Q: The target is a gene transfer agent family protein from Bradyrhizobium.

Target sequence: MSEVDPCARTITWGEQTYGLNLNYPWVRRVLSYRGINGKPPASLLLGFETGAYSIDDIERILELGLIGSGMSERDADKLLDQHVRGAPVAANAAVAADVLMALYVGKPDDARA

Starting binder sequence: SYSALEIYRAIRRAHAGDPRRLVRELVRFFRRRIRAYRRAGEDEFAERLREFAYDYLREVLRQYDLPGYERVRARIAAA

Predicted structure:
């Protein structure tokens, strides 16, 4: 049995769990053309894997992921203020990297491998 | 069994200290995933992954000052 959306991930802050999904057309267009914060996807992901990333990279990926799961821009920004800006970065960075990579390797046949 | 994302992360962890082996295992992983997508009829995901892999492997080789990008690219293209 396959996941409903293999690119979907979640993040939990406190007792609340929120969806993250980057697999929608305008996000894919931005990633293909300019990347996020001026970084194409490969550079951004490698940066997460090597520690060469900024809080802005984390914020933008999580923002786009929340919006892609159906959240308004305003509500997404409020959650970033609460849980990302000024917070320890490691757990949020790990989730940001996962949701970015899921766009490339997250399709359902992967869940059975 | 583990998802492709979990397998990718395991490869990164297992070979973090051996860049030449890391590149070999990443190439094998990307080729396997591209072919799996094609077998499943997921051509959009296959091409998305191929283009990402070109860029990603170029950056990994550059970061570790390793040669051979054209060979690696050809292996990804042939998947």
């Amino acid at each position: 049995m396959s996941e409903v959306d293999p690119c979907a991930r979640t993040i939990t802050w406190g007792e609340q769990t929120y969806g993250l999904n980057l697999n929608y057309p305008w996000v894919r267009r931005v990633l293909s053309y300019r990347g996020i914060n001026g970084k194409p996807p490969a550079s951004l992901l490698l940066g997460f894997e090597t520690g060469a990333y900024s809080i802005d990279d984390i914020e933008r990926i999580l923002e786009l992921g929340l919006i892609g799961s159906g959240m308004s821009e305003r509500d997404a920004d409020k959650l970033l203020d609460q849980h990302v800006r000024g917070a320890p970065v490691a757990a949020n960075a790990a989730v940001a990297a996962d949701v970015l990579m899921a766009l490339y390797v997250g399709k359902p046949d992967d869940a059975r491998a | 069994s583990y998802s492709a994302l979990e397998i990718y992360r395991a490869i990164r962890r297992a070979h973090a200290g051996d860049p030449r082996r890391l590149v070999r295992e990443l190439v094998r992983f990307f080729r396997r995933r591209i072919r799996a997508y094609r077998r499943a009829g997921e051509d959009e995901f296959a091409e998305r992954l191929r283009e990402f892999a070109y860029d990603y492997l170029r950056e990994v080789l550059r970061q570790y000052d390793l040669p051979g990008y054209e060979r690696v690219r050809a292996r990804i293209a042939a998947a």

A: All structures and outcomes here are computed predictions, not measurements.

Q: The first step is E59L, in helix 3, where binder Glu59 only grazes target Ser43 and Leu46. Does it make a weaker predicted binder?

A: Not weaker; stronger, in fact, by prediction. Leu59 rests against target Ala42 and Ser43, although binder Val60 loses its packing with target Leu46. Leucine probably suits this uncharged patch better than a carboxylate does. E59L enters the parent sequence, the best design so far, on which each step builds.

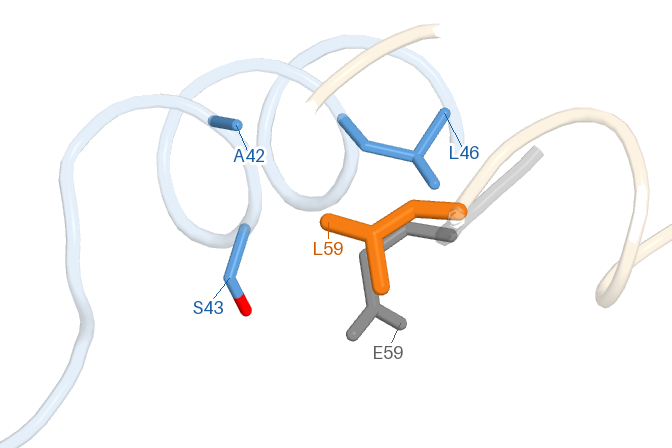
E59L is shown with the old side chain gray, the new one orange, and target Ala42, Ser43 and Leu46 blue. The close-ups each come from a single predicted structure, whose polar contacts are dashed; the description keeps to bonds found in a majority of the models.

Q: Next is R9D+F52Y. Binder Arg9, in helix 1, forms a salt bridge with target Asp98, while Phe52, in helix 3, nestles among target Pro41, Ala42, Leu45, Met101 and Tyr104. Does the pair help, hurt or make no difference?

A: It hurts predicted binding badly, and the parent sequence stays. No reliable binding pose emerges. Aspartate could repel Asp98, and a hydroxyl could be unwelcome in the hydrophobic pocket, but this step cannot separate the two.

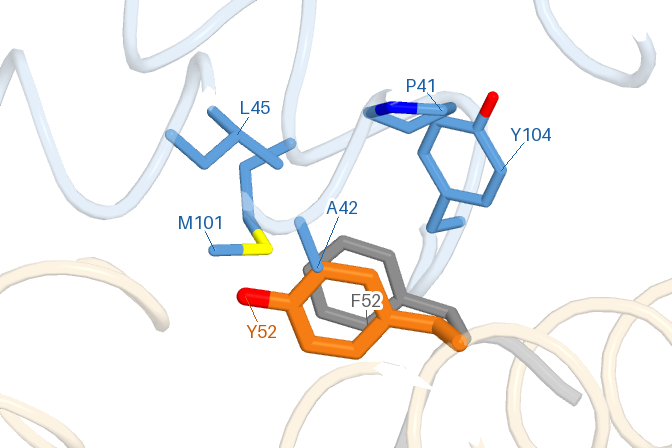
F52Y is shown among target Pro41, Ala42, Leu45, Met101 and Tyr104.

Q: In binder helix 3, Tyr56 lies against target Ala42, Leu45 and Leu46 and hydrogen-bonds to Glu49, while Val60 skims target Leu46. Will the target be bound less tightly after Y56F+V60I?

A: Yes, less tightly in the prediction, so neither is kept. Phe56 retains Ala42 and Leu46 but loses Leu45 and the hydrogen bond, and Ile60 still only skims Leu46. The missing hydroxyl may matter, though neither substitution is isolated.

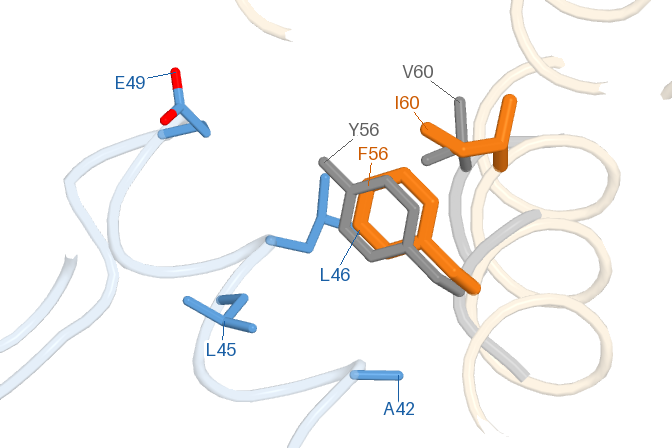
Y56F+V60I is shown beside target Ala42, Leu45, Leu46 and Glu49.

Q: In binder helix 1, Ala4 touches target Val105, and Leu5 touches target Asp98 and Met101. What does A4P+L5V do to affinity?

A: It raises predicted affinity, and both join the parent sequence. Pro4 stays against Val105, while Val5 keeps leucine's partners and adds target Arg9 and Ala102. Elsewhere, binder Arg48 meets target Arg28 and binder Phe45 leaves target Pro6. Valine may seat the helix more snugly, and proline is often tolerated at a helix start, but the credit belongs to the pair.

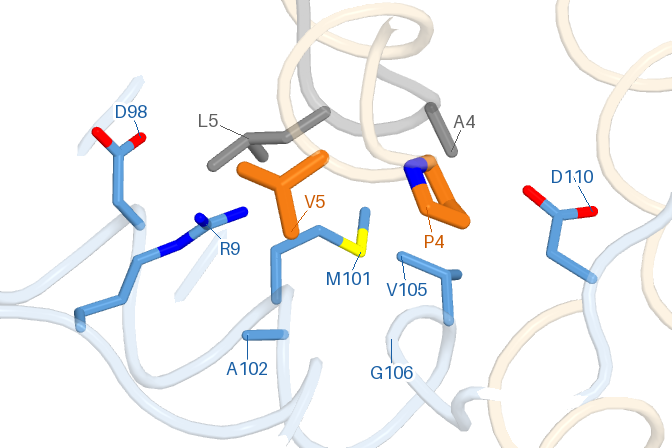
A4P+L5V is shown with target residues including Arg9, Asp98, Met101, Ala102 and Val105.

Q: In binder helix 2, Phe29 contacts target Val105 and Phe30 contacts target Met101. Does F29N+F30M make the binder weaker?

A: Yes, far weaker by prediction, and the pair is dropped. The binder cannot be placed with confidence. Removing both rings may disturb its own core as well as its hydrophobic contact with the target.

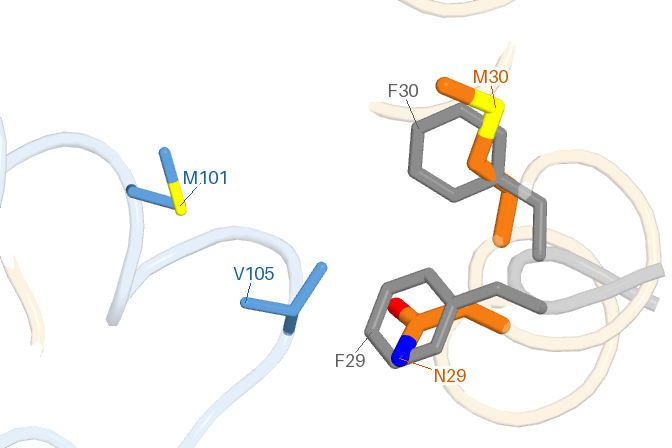
F29N+F30M is shown near target Met101 and Val105.

Q: Binder Tyr8, in helix 1, hydrogen-bonds to target Glu49 and leans on it and Met101. Binder Phe45, in helix 3, touches target Asn23 and Lys107. Rate Y8R+F45H: helps, hurts or neutral?

A: It hurts greatly in the prediction and is not kept. Arg8 forms a salt bridge with Glu49, and His45 hydrogen-bonds to the backbone of target Leu103. However, binder Val5 loses target Asp98 and Ala102, and binder Arg9 loses a salt bridge with Glu49. The new polar links apparently cannot replace the original packing.

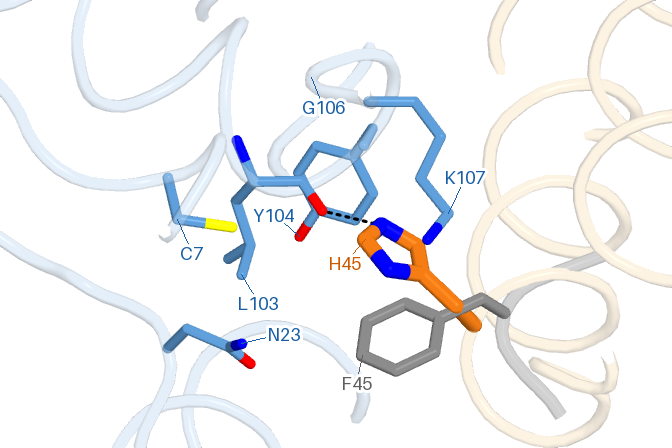
F45H is shown with target residues including Asn23, Leu103 and Lys107.

Q: Binder Tyr37, in helix 2, hydrogen-bonds to the backbone of target Tyr104, Gly106 and Lys107, and rests against Lys107. Will binding be less tight after Y37H?

A: Yes, it is predicted to be less tight, so the parent sequence stands. His37 still touches Lys107 but loses the backbone bonds, probably because it is too short to reach.

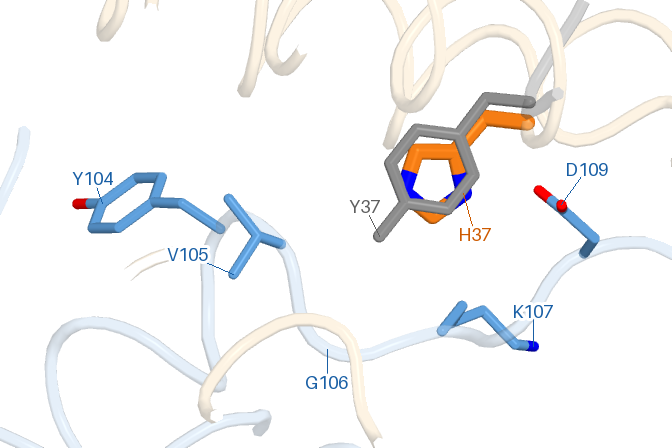
Y37H is shown beside target Tyr104, Val105, Gly106, Lys107 and Asp109.

Q: Binder Glu42, in a loop, touches target Lys107 and sits near the similarly charged Asp109. What does E42R do to affinity?

A: It leaves predicted affinity about the same and is not adopted. Arg42 forms a salt bridge with target Glu3. Binder Pro4 and Tyr37 gain contacts while Phe45 and Leu49 lose some, so the changes may cancel.

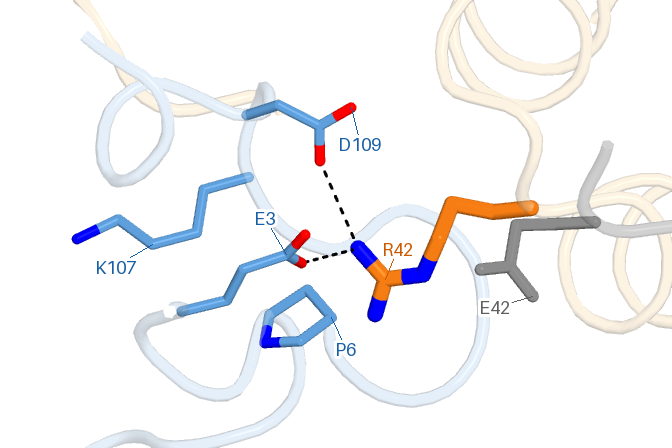
E42R is shown with target Glu3, Pro6, Lys107 and Asp109.

Q: Binder Tyr2, in a loop, has no consistent target contact, and Glu44, in helix 3, just brushes target Arg28. Does Y2H+E44F weaken the binder?

A: Not weaker, just about equivalent in the prediction, and the parent sequence is unchanged. His2 finds no steady partner either. Phe44 lies against Arg28, but binder Arg48 loses its packing there and binder Phe30 leaves target Met101, which suggests an exchange with no net gain.

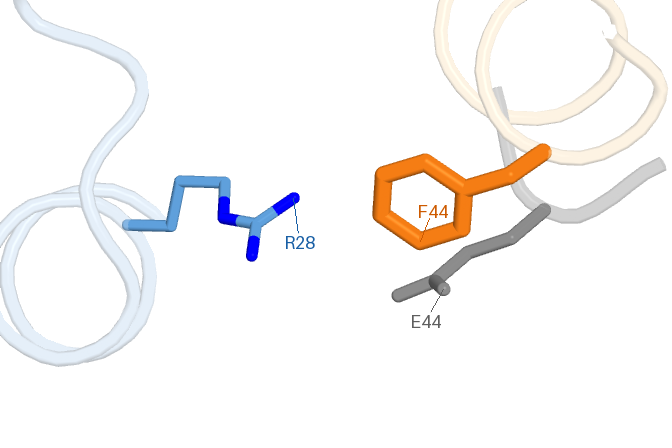
E44F is shown next to target Arg28.

Q: Y8G removes the binder side chain that hydrogen-bonds to target Glu49 and covers Met101. Helpful, harmful or neutral?

A: Very harmful to predicted binding, so Tyr8 stays. Gly8 hardly reaches Glu49, and the binder shifts. Its Arg12 and Tyr56 engage Glu49 as its Arg9 lets go, and its Val5 loses target Asp98 and Ala102. The ring probably helps position helix 1, which glycine may also destabilize.

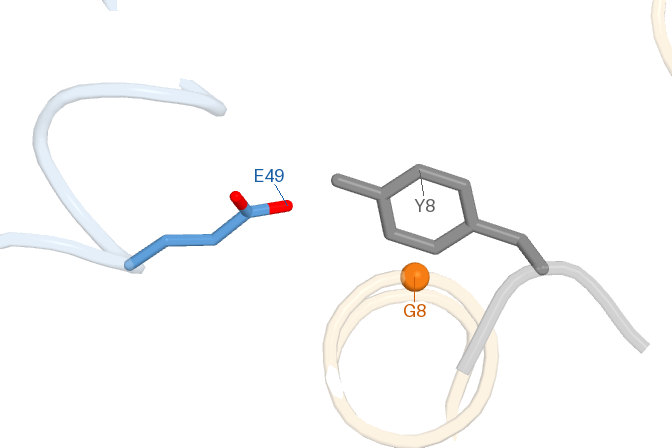
Y8G is shown near target Glu49, with the old binder laid onto the new pose.

Q: Binder Tyr37 still bonds to the target backbone at Tyr104, Gly106 and Lys107, while Gln63, in helix 3, grazes target Leu46 and Thr50. Will the target be held less tightly after Y37W+Q63Y?

A: No, more tightly by prediction, and both enter the parent sequence. Trp37 keeps the Tyr104 backbone bond and spreads over target Pro6, Val105 and Gly106, while Tyr63 settles on Thr50. Binder Arg12 gains a salt bridge with target Glu49 and binder Arg33 meets Val105, although binder Phe30 and Arg48 lose some packing. Broader aromatic coverage is a plausible reason, with each substitution's share unknown.

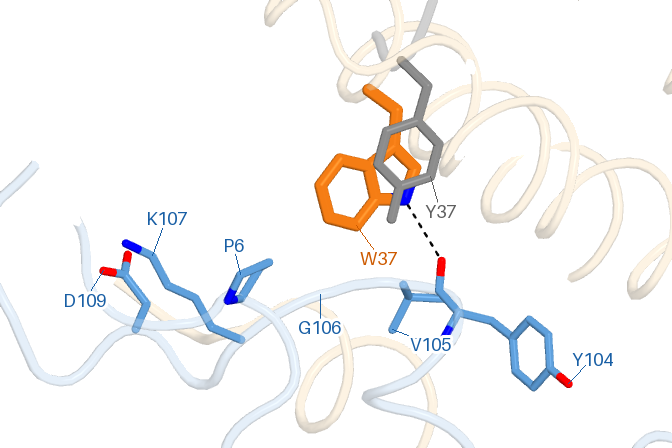
Y37W is shown with target residues including Pro6, Tyr104, Val105 and Gly106.

Q: Binder Val5 contacts target Arg9, Asp98, Met101 and Ala102, and binder Tyr56 contacts target Ala42, Leu45 and Leu46. What does V5A+Y56H do to affinity?

A: It sharply reduces predicted affinity, and both are discarded. Ala5 retains only Met101. His56 keeps tyrosine's partners and adds a backbone hydrogen bond to Ala42, while binder Tyr8 loses its bond to target Glu49. Thinner packing at position 5 could be responsible, but the more polar histidine may contribute.

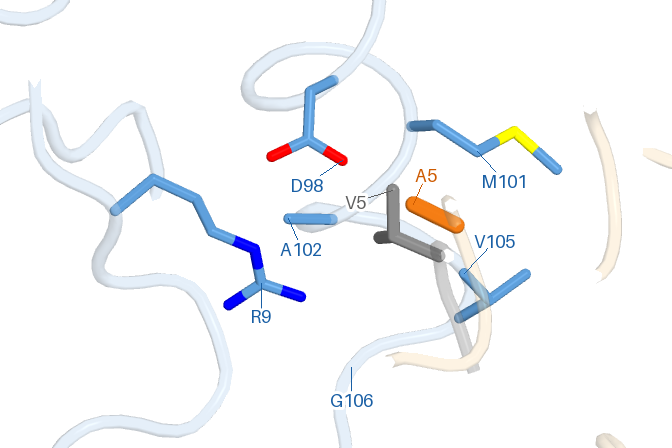
V5A is shown with target residues including Arg9, Asp98, Met101 and Ala102.

Q: Binder Ser3, in a loop, touches target Asp109, and Phe52 fills the pocket around target Leu45, Met101 and Tyr104. Is the binder weaker with S3K+F52A?

A: Yes, it is predicted to be much weaker, with no dependable pose, so the parent sequence holds. Alanine would probably leave the pocket largely empty, although an effect of Lys3 cannot be excluded.

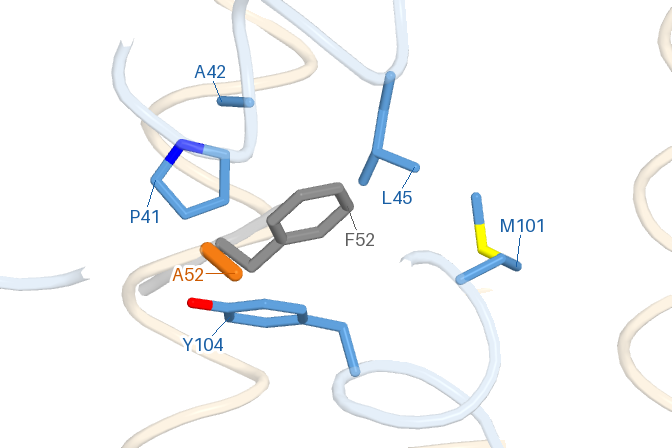
F52A is shown among target Pro41, Ala42, Leu45, Met101 and Tyr104.

Q: Binder Phe29 sits against target Val105. How does F29H rate: helps, hurts or neutral?

A: It hurts predicted binding severely and is rejected. His29 has no lasting target contact. Despite new polar links from binder Glu44 and Arg48, helix 1 suffers: Val5 loses target Arg9 and Ala102, and Tyr8 loses its bond to target Glu49. Phenylalanine's nonpolar ring may both cover Val105 and support the neighbouring helix.

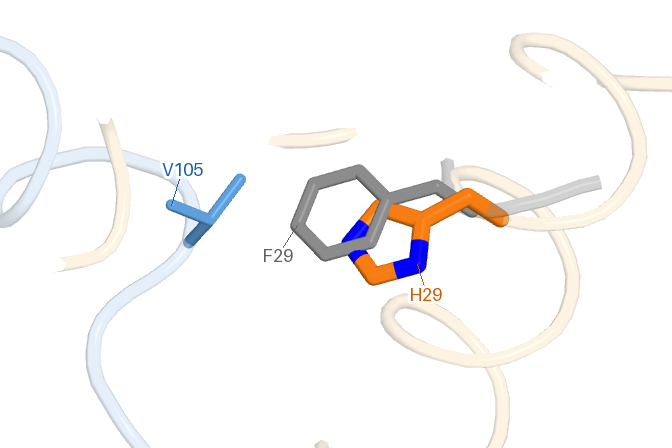
F29H is shown beside target Val105.

Q: Binder Trp37 covers target Pro6, Val105 and Gly106 and bonds to the Tyr104 backbone. Will binding be looser after W37H?

A: Yes, looser in the prediction, so Trp37 stays. His37 merely brushes Tyr104, and although binder Arg48 gains contacts, Arg33 and Phe45 lose some. As when it replaces tyrosine, histidine seems too small to span this gap.

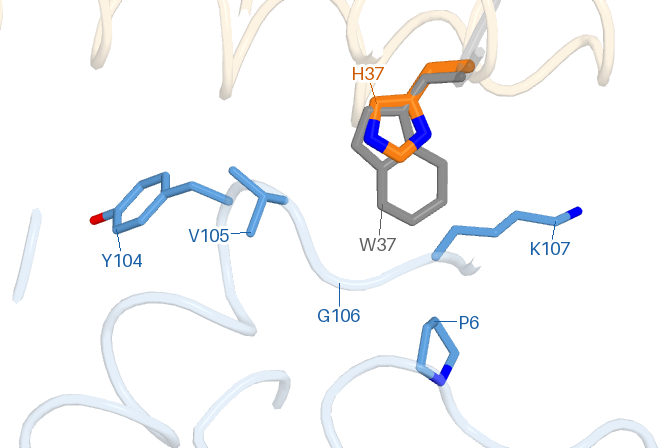
W37H is shown with target Pro6, Tyr104, Val105, Gly106 and Lys107.

Q: Binder Phe29 touches target Val105, and Phe45 now touches target Cys7 and Asn23. What does F29L+F45P do to affinity?

A: It greatly reduces predicted affinity, and neither is carried forward. There is no trustworthy pose from which to read contacts. Proline may distort helix 3, and leucine may fill the space of Phe29 poorly.

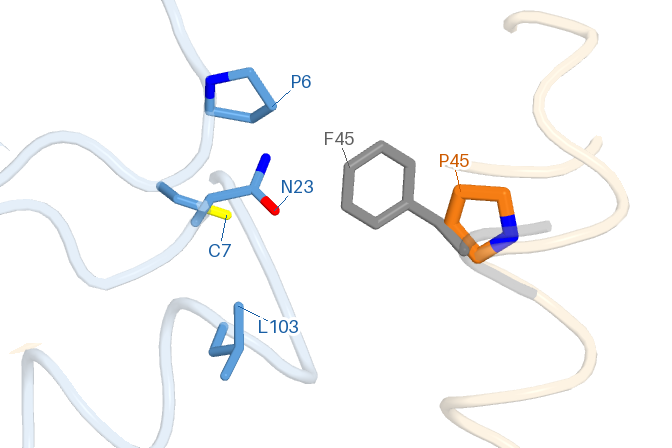
F45P is shown with target Pro6, Cys7, Asn23 and Leu103.

Q: Binder Phe52 lies among target Pro41, Ala42, Leu45, Met101 and Tyr104. Does F52Y alone make a weaker binder?

A: Yes, a far weaker one by prediction, so Phe52 stays. Tyr52 loses Met101 while keeping the other partners. Binder Tyr56 loses Leu45 and binder Phe45 loses target Cys7, and new polar contacts from binder Arg33 do not compensate. The pocket probably cannot accommodate a hydroxyl. This could also account for the R9D+F52Y result, leaving the effect of R9D unknown.

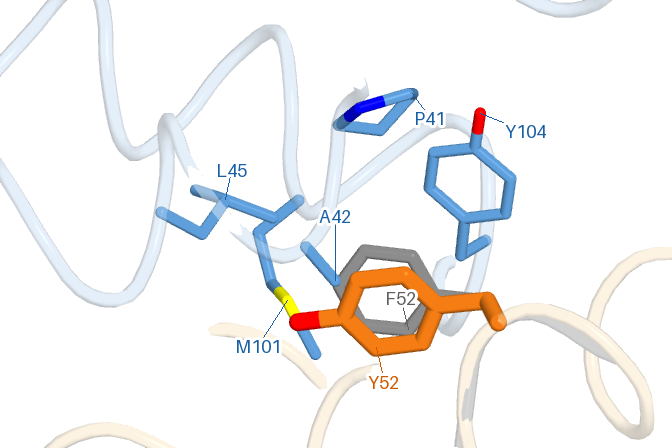
F52Y is shown with target Pro41, Ala42, Leu45, Met101 and Tyr104.

Q: Which design is best overall?

A: The one carrying A4P+L5V+Y37W+E59L+Q63Y. It is predicted to bind far better than the starting binder, with a confidently modelled interface.

Final binder sequence: SYSPVEIYRAIRRAHAGDPRRLVRELVRFFRRRIRAWRRAGEDEFAERLREFAYDYLRLVLRYYDLPGYERVRARIAAA

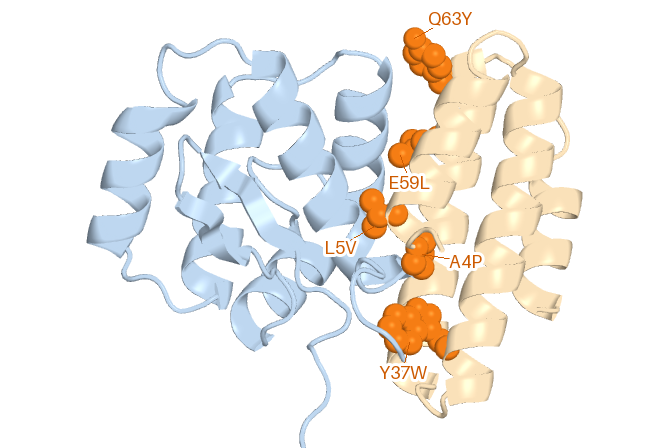
The whole final complex is shown with the target pale blue, the binder pale orange, and side chains that differ from the start as orange spheres.

Q: What does this target want from a binder?

A: The predictions favor a mostly hydrophobic face, rich in aromatic rings. Single substitutions give the clearest evidence: binder Phe52 in the pocket between target Leu45, Met101 and Tyr104, Phe29 against target Val105, and Tyr8 spanning target Glu49 and Met101. They also favor leucine over glutamate at binder position 59, and a large aromatic at 37 that reaches the target backbone around Tyr104.

Binder Pro4 with Val5, Trp37 with Tyr63, and the retention of Tyr56 are favored only on evidence from paired substitutions. Binder Arg9 and Arg12 complement target Asp98 and Glu49, though their individual value is untested.

The predictions argue against a hydroxyl at binder position 52, histidine at 29 or 37, glycine at 8 and, less certainly, alanine at 5 or proline within helix 3. An extra salt bridge from position 42 brings no clear predicted gain, and new polar contacts are unlikely to repay lost packing at the centre of the interface.